# Shaping a minibinder against a DUF2239 protein

The target is a DUF2239 domain-containing protein from Pseudomonadota, and the sequence used here may be just one domain of it.

Target sequence: MTDATNSSSHRTVLTQAPQESEDRTVRRRGRPKLGVISREVTLLPRHWEWLAAQPGGASVALRKLVESARLSNTDRDSRRKAQERAYHFMLALGGDLPGYEEATRALFADDAEALKTHIAGWPNDVRTHALKLATDA

The starting minibinder, 67 residues long: MELSRAEFEREMEKAVKNNPGDRELDRLYEVYLELYEEHEAGQPEVPEALFRRIRRRFFRVLRRLNQ

Predicted complex (target, then binder):
């Protein structure tokens, strides 16, 4: 949220006391605020405690976490997660195959060509899936 | 005789619950869940051979645990 100054959240931003100042003579559950919708969510007690302690309270923190996760699809964190998924797969189904240690080194070095080379002799189903996971596809 | 998918999942879940901390079993279960999630997402077909490999390794792990 920006407040480009004039408009609506941090630092700047936007914020004001919530004023559902429209009169509630209508007696409904109130109107949704612009851009947000309420939903009931169940989390563990320790998650709620952590969220409530964050700046802005649980709702703001959760919205920021979700937006950050939504936007950080293809960065270093995505690549590291892909490497970890590929590693766990290779260890579970290819850990006894020739070249495994060299392949894991190539995987964590982000060297897809070396990885292909070291697992070229693996069973086709294992090899193909390991490469799929390693390339984040 | 081959277990159905639902029966196999129940056996894996039971084994994980009954053997907390076994790394090979936990790793195999995590890989199964990820593989099945990809299968359910639908686009690239996950080969059936991978699920057969997981079943084979699972029963090998069970033999070790039943020592």
């Amino acid at each position: 949220m920006t407040d480009a100054t004039n408009s609506s959240s941090h630092r700047t931003v936007l914020t004001q006391a919530p004023q559902e100042s429209e009169d509630r003579t209508v007696r409904r559950r109130g109107r949704p605020k612009l851009g947000v919708i309420s939903r009931e969510v169940t989390l563990l007690p320790r998650h709620w405690e952590w969220l409530a302690a964050q700046p802005g309270g649980a709702s703001v923190a959760l919205r920021k976490l979700v937006e950050s996760a939504r936007l950080s699809n293809t960065d270093r964190d995505s690549r590291r997660k892909a490497q970890e998924r590929a590693y766990h797969f290779m260890l579970a189904l290819g850990g006894d195959l020739p070249g495994y240690e060299e392949a894991t080194r190539a995987l964590f070095a982000d060297d897809a060509e070396a990885l292909k080379t070291h697992i070229a002799g693996w069973p086709n189903d294992v090899r193909t899936h390991a490469l799929k996971l390693a390339t984040d596809a | 005789m081959e277990l159905s998918r639902a029966e196999f999942e129940r056996e894996m879940e039971k084994a994980v619950k009954n053997n907390p901390g076994d790394r090979e079993l936990d790793r195999l279960y995590e890989v199964y869940l990820e593989l099945y999630e990809e299968h359910e997402a639908g686009q690239p077909e996950v080969p059936e051979a991978l699920f057969r490999r997981i079943r084979r390794r699972f029963f090998r792990v069970l033999r070790r645990l039943n020592q």

The site is mostly helical. One stretch of the target supplies Arg85, His88, Phe89, Leu91, Ala92 and Leu93, followed by Asp96 in a loop. Another supplies the loop residue Pro123, then Asp125, Val126, His129, Lys132 and Leu133. The binder lays its second and third helices across this surface.

Each trial makes one or more replacements in the working design, meaning the best design so far. Every structure and every effect on binding described here is computed rather than measured.

## The nonpolar patch around target Phe89 and Leu93

Trial 1 makes L50T in the binder's third helix, and predicted binding is much weaker. Leu50 bridges both stretches of the site, touching target Phe89, Asp125, Val126 and His129, whereas threonine reaches only Phe89. Binder Arg27, Arg53 and Arg57 lose contacts too. The shorter, more polar side chain probably leaves this hollow underfilled and loosens the surrounding fit.

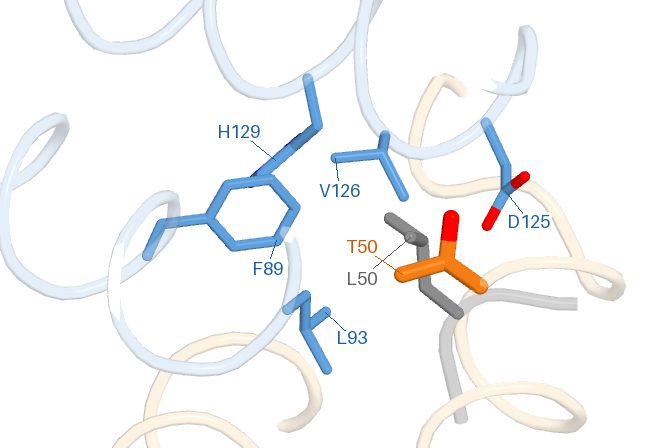
L50T beside target Phe89, Leu93, Asp125, Val126 and His129, with the old side chain gray, the new one orange and target residues blue. The close-ups each come from a single predicted structure, whose polar contacts are dashed; the description keeps to bonds found in a majority of the models.

Trial 2 tries I54V, one turn along the same helix, and predicted binding is about the same. Ile54 rests against target Leu93, which valine, a carbon smaller, only grazes. Binder Val31 also loses touch with target His88. Neither loss seems costly, but the working design keeps isoleucine.

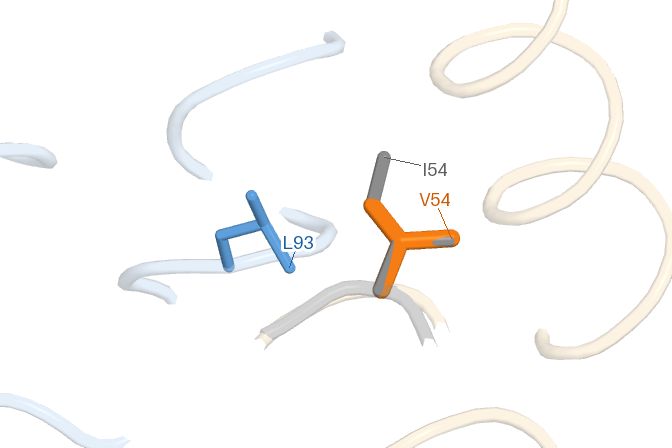
I54V beside target Leu93, with the old binder superimposed on the new pose.

Trial 3 combines V31F in the second helix with L50A, and comes out far behind in the prediction. Val31 normally sits against target His88, Phe89 and Ala92, but this variant cannot be placed reliably on the target. Phenylalanine may crowd that spot while alanine vacates the space Leu50 filled, though their effects cannot be separated.

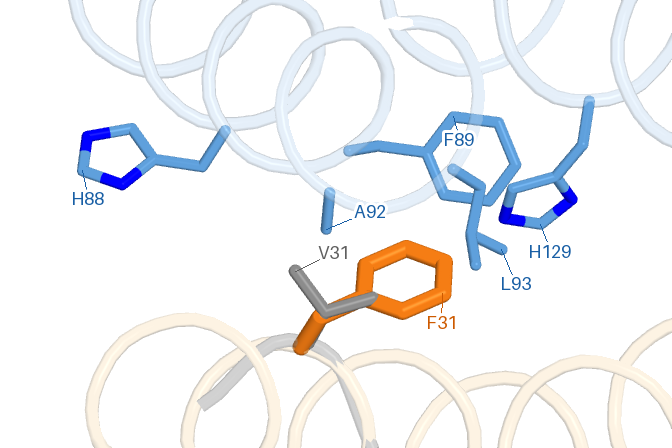
V31F overlaid on the earlier design's pose, among target His88, Phe89, Ala92, Leu93 and His129.

## The rim around target Ala92

In trial 4, the second-helix replacement R27D is expected to hurt. Arg27 lies along target Leu91 and Ala92, while aspartate hardly reaches them. Arginine has a long hydrocarbon stem that can cover nonpolar surface, and a short side chain with its charge near the backbone is probably a poor substitute.

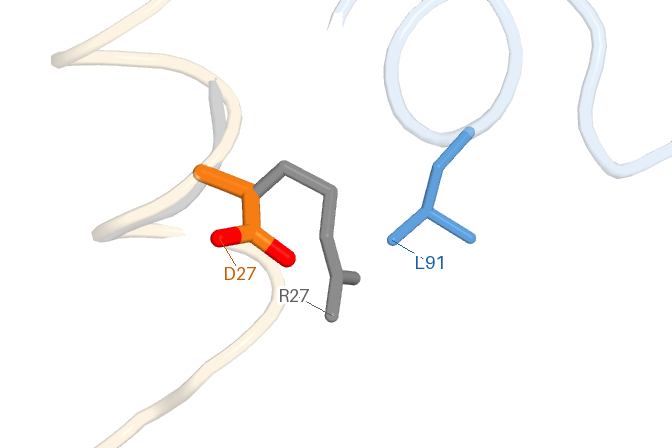
R27D near target Leu91, with the old binder superimposed on the new pose.

Trial 5 pairs E30Y with R57W, and predicted binding is far weaker. Glu30, in the second helix, has no steady partner on the target. Arg57, in the third, hydrogen-bonds to the backbone of target Ala92 and Leu93, leans on Leu93 and forms a salt bridge with Asp96. The variant has no dependable pose. Aromatic bulk may be hard to accommodate, but either replacement could be responsible.

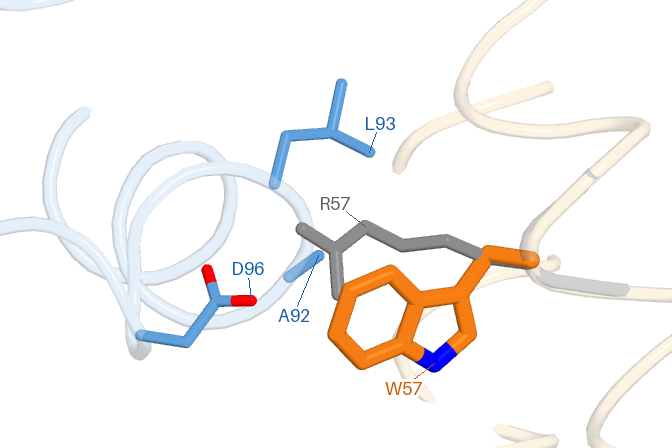
R57W overlaid on the earlier design's pose, beside target Ala92, Leu93 and Asp96.

## Around target Asp125, His129 and Asp96

Trial 6 introduces A49S in the third helix and comes out ahead in the prediction. Alanine simply touches target Asp125, whereas serine makes a hydrogen bond to it. The hydroxyl likely helps by giving the carboxylate a polar partner with little added bulk. Ser49 enters the working design.

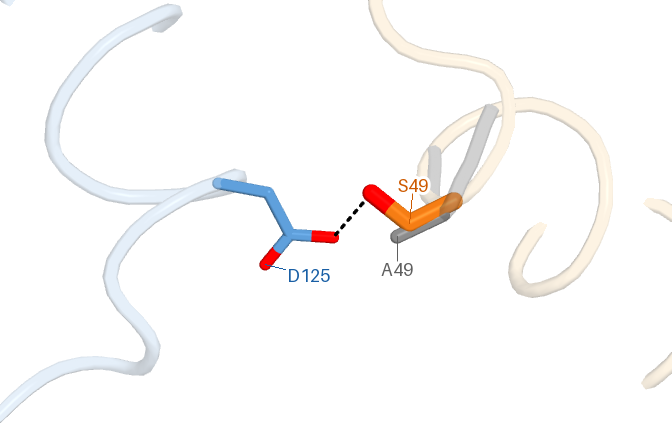
A49S next to target Asp125.

Trial 7 makes E38Q and R57K, with no real change in predicted binding. In the working design, Glu38 of the second helix hydrogen-bonds to target His129 and forms a salt bridge with Lys132. Neutral glutamine keeps only the hydrogen bond. Binder Lys57 gives up arginine's network and just brushes target Ala92. The lost bonds seem to be worth little, and neither replacement is kept.

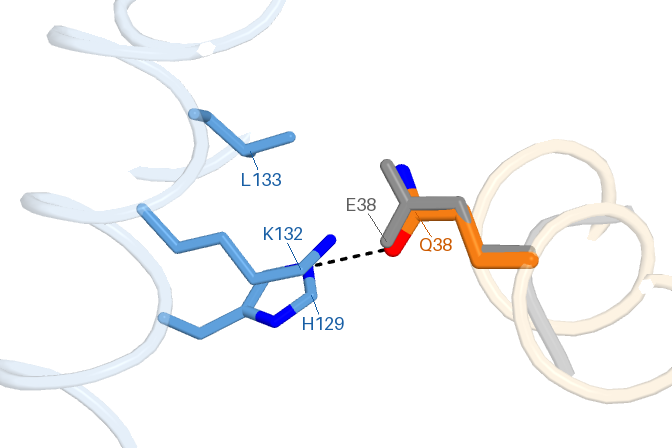
E38Q with target His129, Lys132 and Leu133.

With R57Q, trial 8 comes out level in the prediction. Glutamine only skims target Ala92 and Leu93, and the bridge to Asp96 is gone. Elsewhere, binder Asp26 gains a salt bridge with target Arg46, and binder Tyr29 and Glu30 meet target Leu44. These new contacts may offset the loss. Arg57 stays.

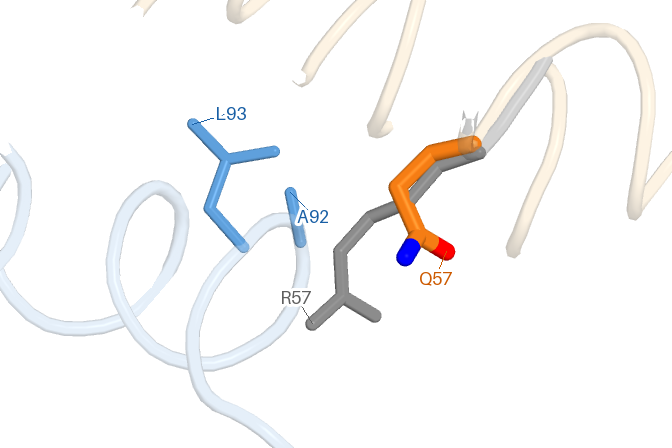
R57Q beside target Ala92 and Leu93, with the old binder superimposed on the new pose.

Trial 9 takes R57K alone, which is expected neither to help nor to hurt. Of arginine's contacts, lysine retains only the hydrogen bond to the backbone of target Ala92, while binder Glu34 gains a salt bridge with target Arg85. Arg57 again stays, but it looks more replaceable than its contacts suggest, perhaps because water competes for polar bonds at the rim.

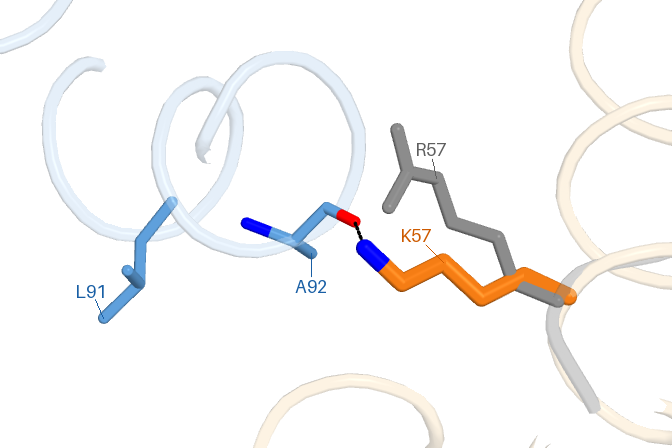
R57K near target Leu91 and Ala92, with the old binder superimposed on the new pose.

Trial 10 puts P47A in the loop before the third helix, and predicted binding is essentially unchanged. Proline and alanine both make only glancing contact with target Asp125, so the ring seems to add little to the interface. The replacement is not carried forward.

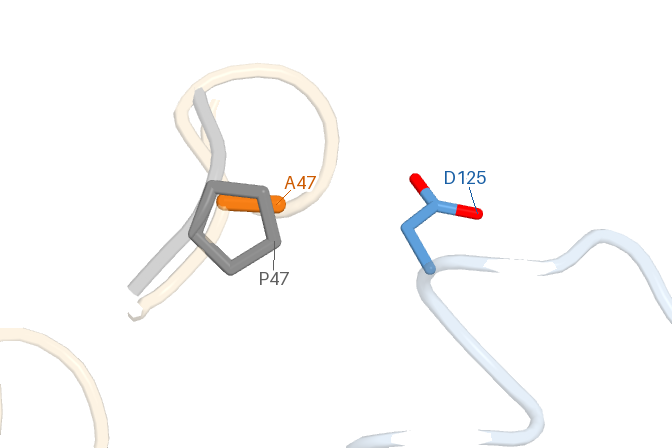
P47A near target Asp125, with the old binder superimposed on the new pose.

Trial 11, L50N with R57I, falls far behind in the prediction. No trustworthy pose emerges, so any explanation rests on the old contacts. Asparagine would put a polar amide against target Phe89 and Val126, and isoleucine cannot make the polar bonds of binder Arg57. Trial 1 makes the loss of Leu50 the likelier cause, without clearing Ile57.

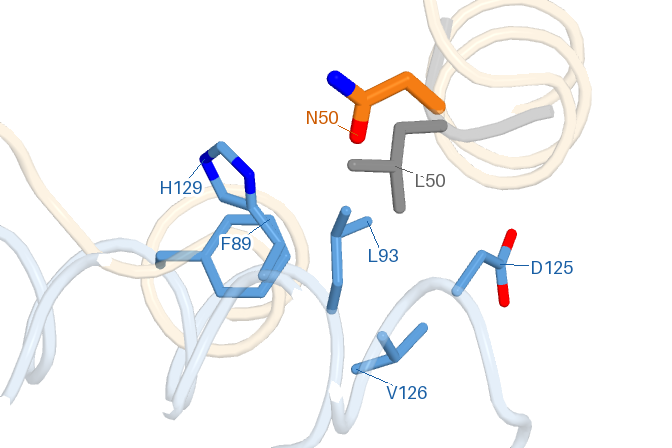
L50N overlaid on the earlier design's pose, among target Phe89, Leu93, Asp125, Val126 and His129.

## The edge at target Arg85 and His88, and the binder's loop

Trial 12 brings E34R in the second helix together with Q43D in the following loop, and predicted binding is stronger. Glu34 has only marginal contact with target Arg85 and His88. Arg34 settles against Arg85, despite bringing like charges close, while binder position 43 has no steady contact before or after. Arginines can stack, but the contacts do not clearly explain the gain, and neither replacement can be credited alone. Both join the working design.

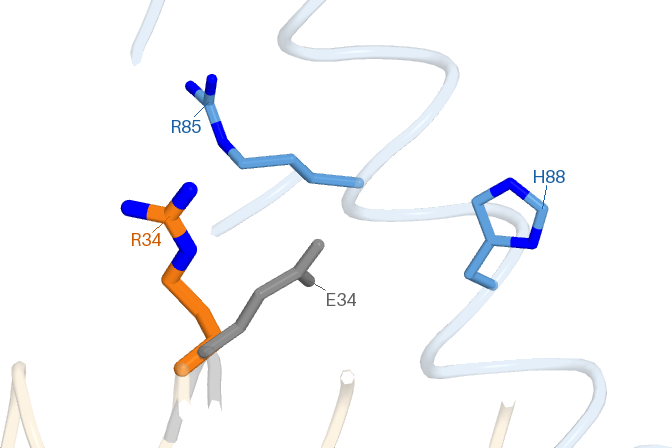
E34R beside target Arg85 and His88.

In trial 13, the reversions D43Q and S49A are together expected to hurt. Binder position 43 still has no stable partner, while Ala49 trades the hydrogen bond to target Asp125 for simple contact. That agrees with trial 6, although a contribution from position 43 remains possible. Asp43 and Ser49 stay.

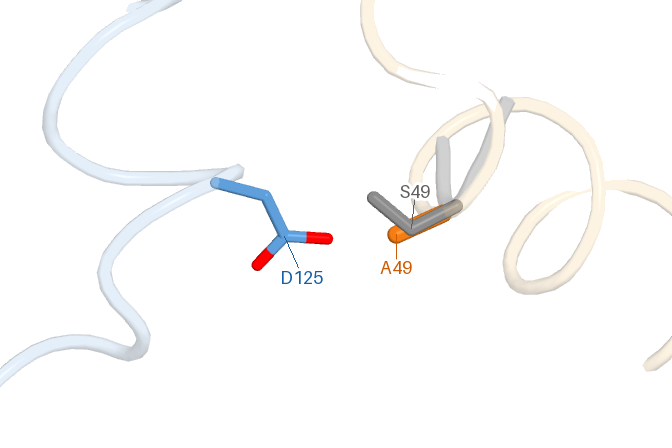
S49A next to target Asp125, with the old binder superimposed on the new pose.

Trial 14 makes R27N, which comes out ahead in the prediction. Where arginine lay against target Leu91 and Ala92, asparagine nestles against His88 and hydrogen-bonds to both its backbone and its side chain. The similarly sized aspartate came out behind in trial 4, so shortening alone is unlikely to be the reason. More probably the neutral amide, able to donate as well as accept hydrogen bonds, suits this spot. Asn27 is carried forward.

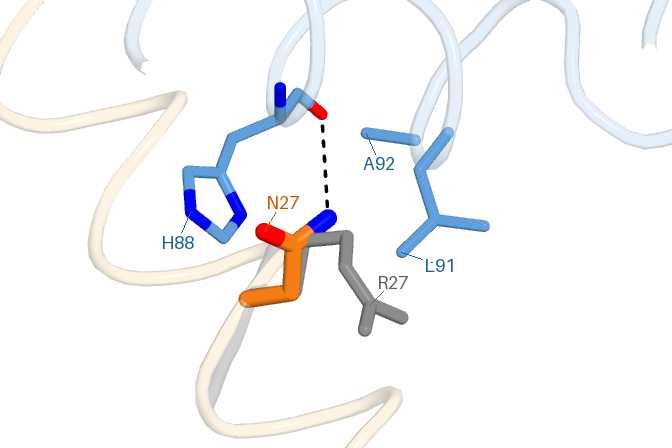
R27N with target His88, Leu91 and Ala92, the old binder superimposed on the new pose.

## The binder's periphery

Trial 15 places N18R in the first helix, and predicted binding stays about where it was. Neither side chain makes lasting contact with the target, so the added charge apparently has nothing to act on. The working design keeps Asn18.

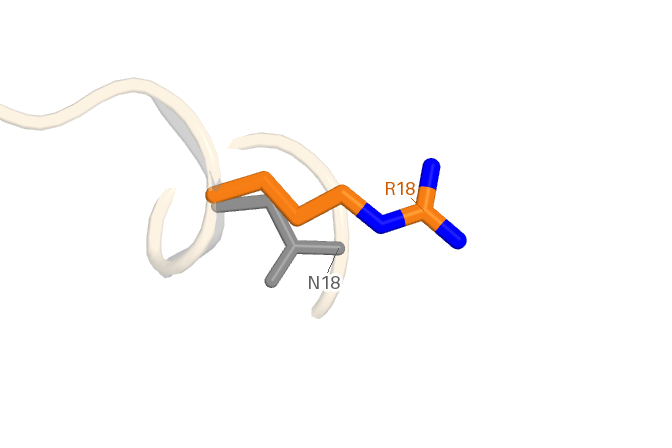
N18R, with no target residue near enough to be drawn.

Trial 16 combines Y32F in the second helix with E48D in the third, and comes out roughly even in the prediction. Neither position steadily engages the target before or after. Binder Glu38 loses its hydrogen bond to target His129 at no evident cost. Neither replacement is adopted.

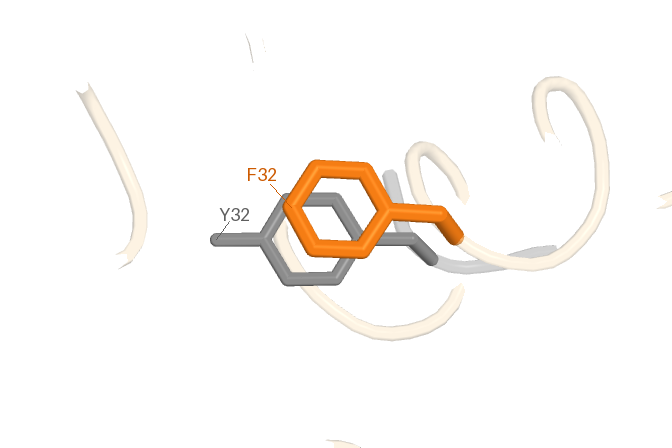
Y32F, with no target residue near enough to be drawn.

## The surface from target Pro123 to Leu93

Trial 17 makes L35V and R53P, and predicted binding is much weaker. In the second helix, valine nearly loses the contact Leu35 had with target His129. In the third, Arg53 runs across target Leu93, Pro123, Asp125 and Val126 and forms a salt bridge with Asp125, whereas proline touches only Val126. Binder Glu38 also loses its bond to target His129, and binder Leu50 parts from target Val126. Proline may well distort the helix besides removing contacts, but the share due to L35V is unknown.

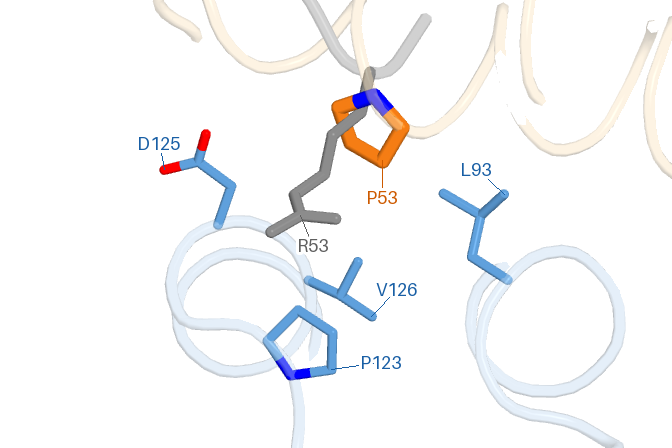
R53P among target Leu93, Pro123, Asp125 and Val126.

Trial 18 revisits I54V in the current working design, and predicted binding is about the same. This time valine, like isoleucine, sits against target Leu93. The position appears to accept either branched nonpolar side chain, and Ile54 remains.

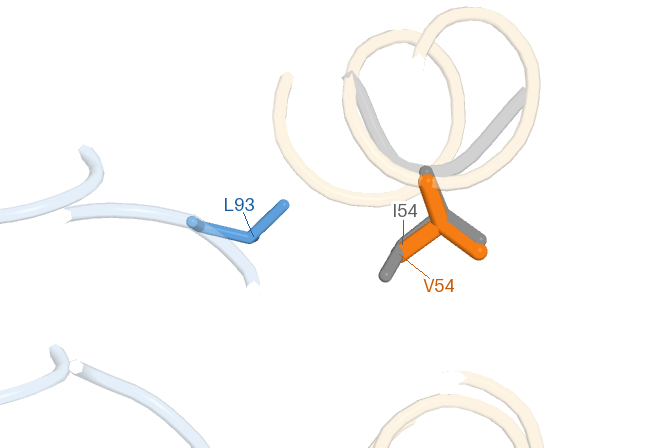
I54V beside target Leu93.

## The interface as a whole

The best design is the one reached in trial 14, carrying R27N, E34R, Q43D and A49S. It comes out far ahead of the starting design in the prediction, and its interface is modelled with confidence.

Final sequence: MELSRAEFEREMEKAVKNNPGDRELDNLYEVYLRLYEEHEAGDPEVPESLFRRIRRRFFRVLRRLNQ

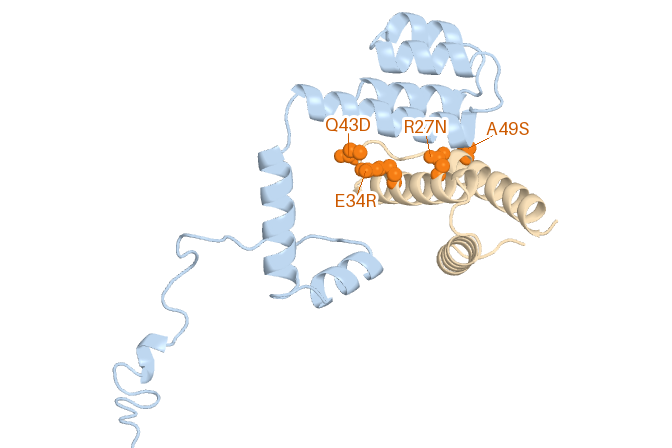
The final complex, with the target pale blue, the binder pale orange and the side chains that differ from the start as orange spheres.

The predictions favor a nonpolar center of moderately sized side chains. Binder Leu50 spans target Phe89, Val126 and His129, and is flanked by binder Val31 against target His88, Phe89 and Ala92, binder Leu35 against target His129, and isoleucine or valine at binder position 54 against target Leu93.

Around that center they favor small, neutral hydrogen-bonding groups, with serine at binder position 49 for target Asp125 and asparagine at 27 for target His88. The best design also keeps Arg53, whose length and charge suit the surface around target Asp125, though it is never replaced alone. Binder Arg34 and Asp43 are favored as a pair, for uncertain reasons. Binder position 57 accepts arginine, lysine or glutamine, and 38 appears to accept glutamate or glutamine.

The predictions argue against a smaller or polar residue at binder position 50 and against aspartate at 27. Proline at 53 and aromatics at 31 or 57 also look risky, but that evidence comes only from paired replacements. Changes confined to positions with little or no target contact leave predicted binding about the same.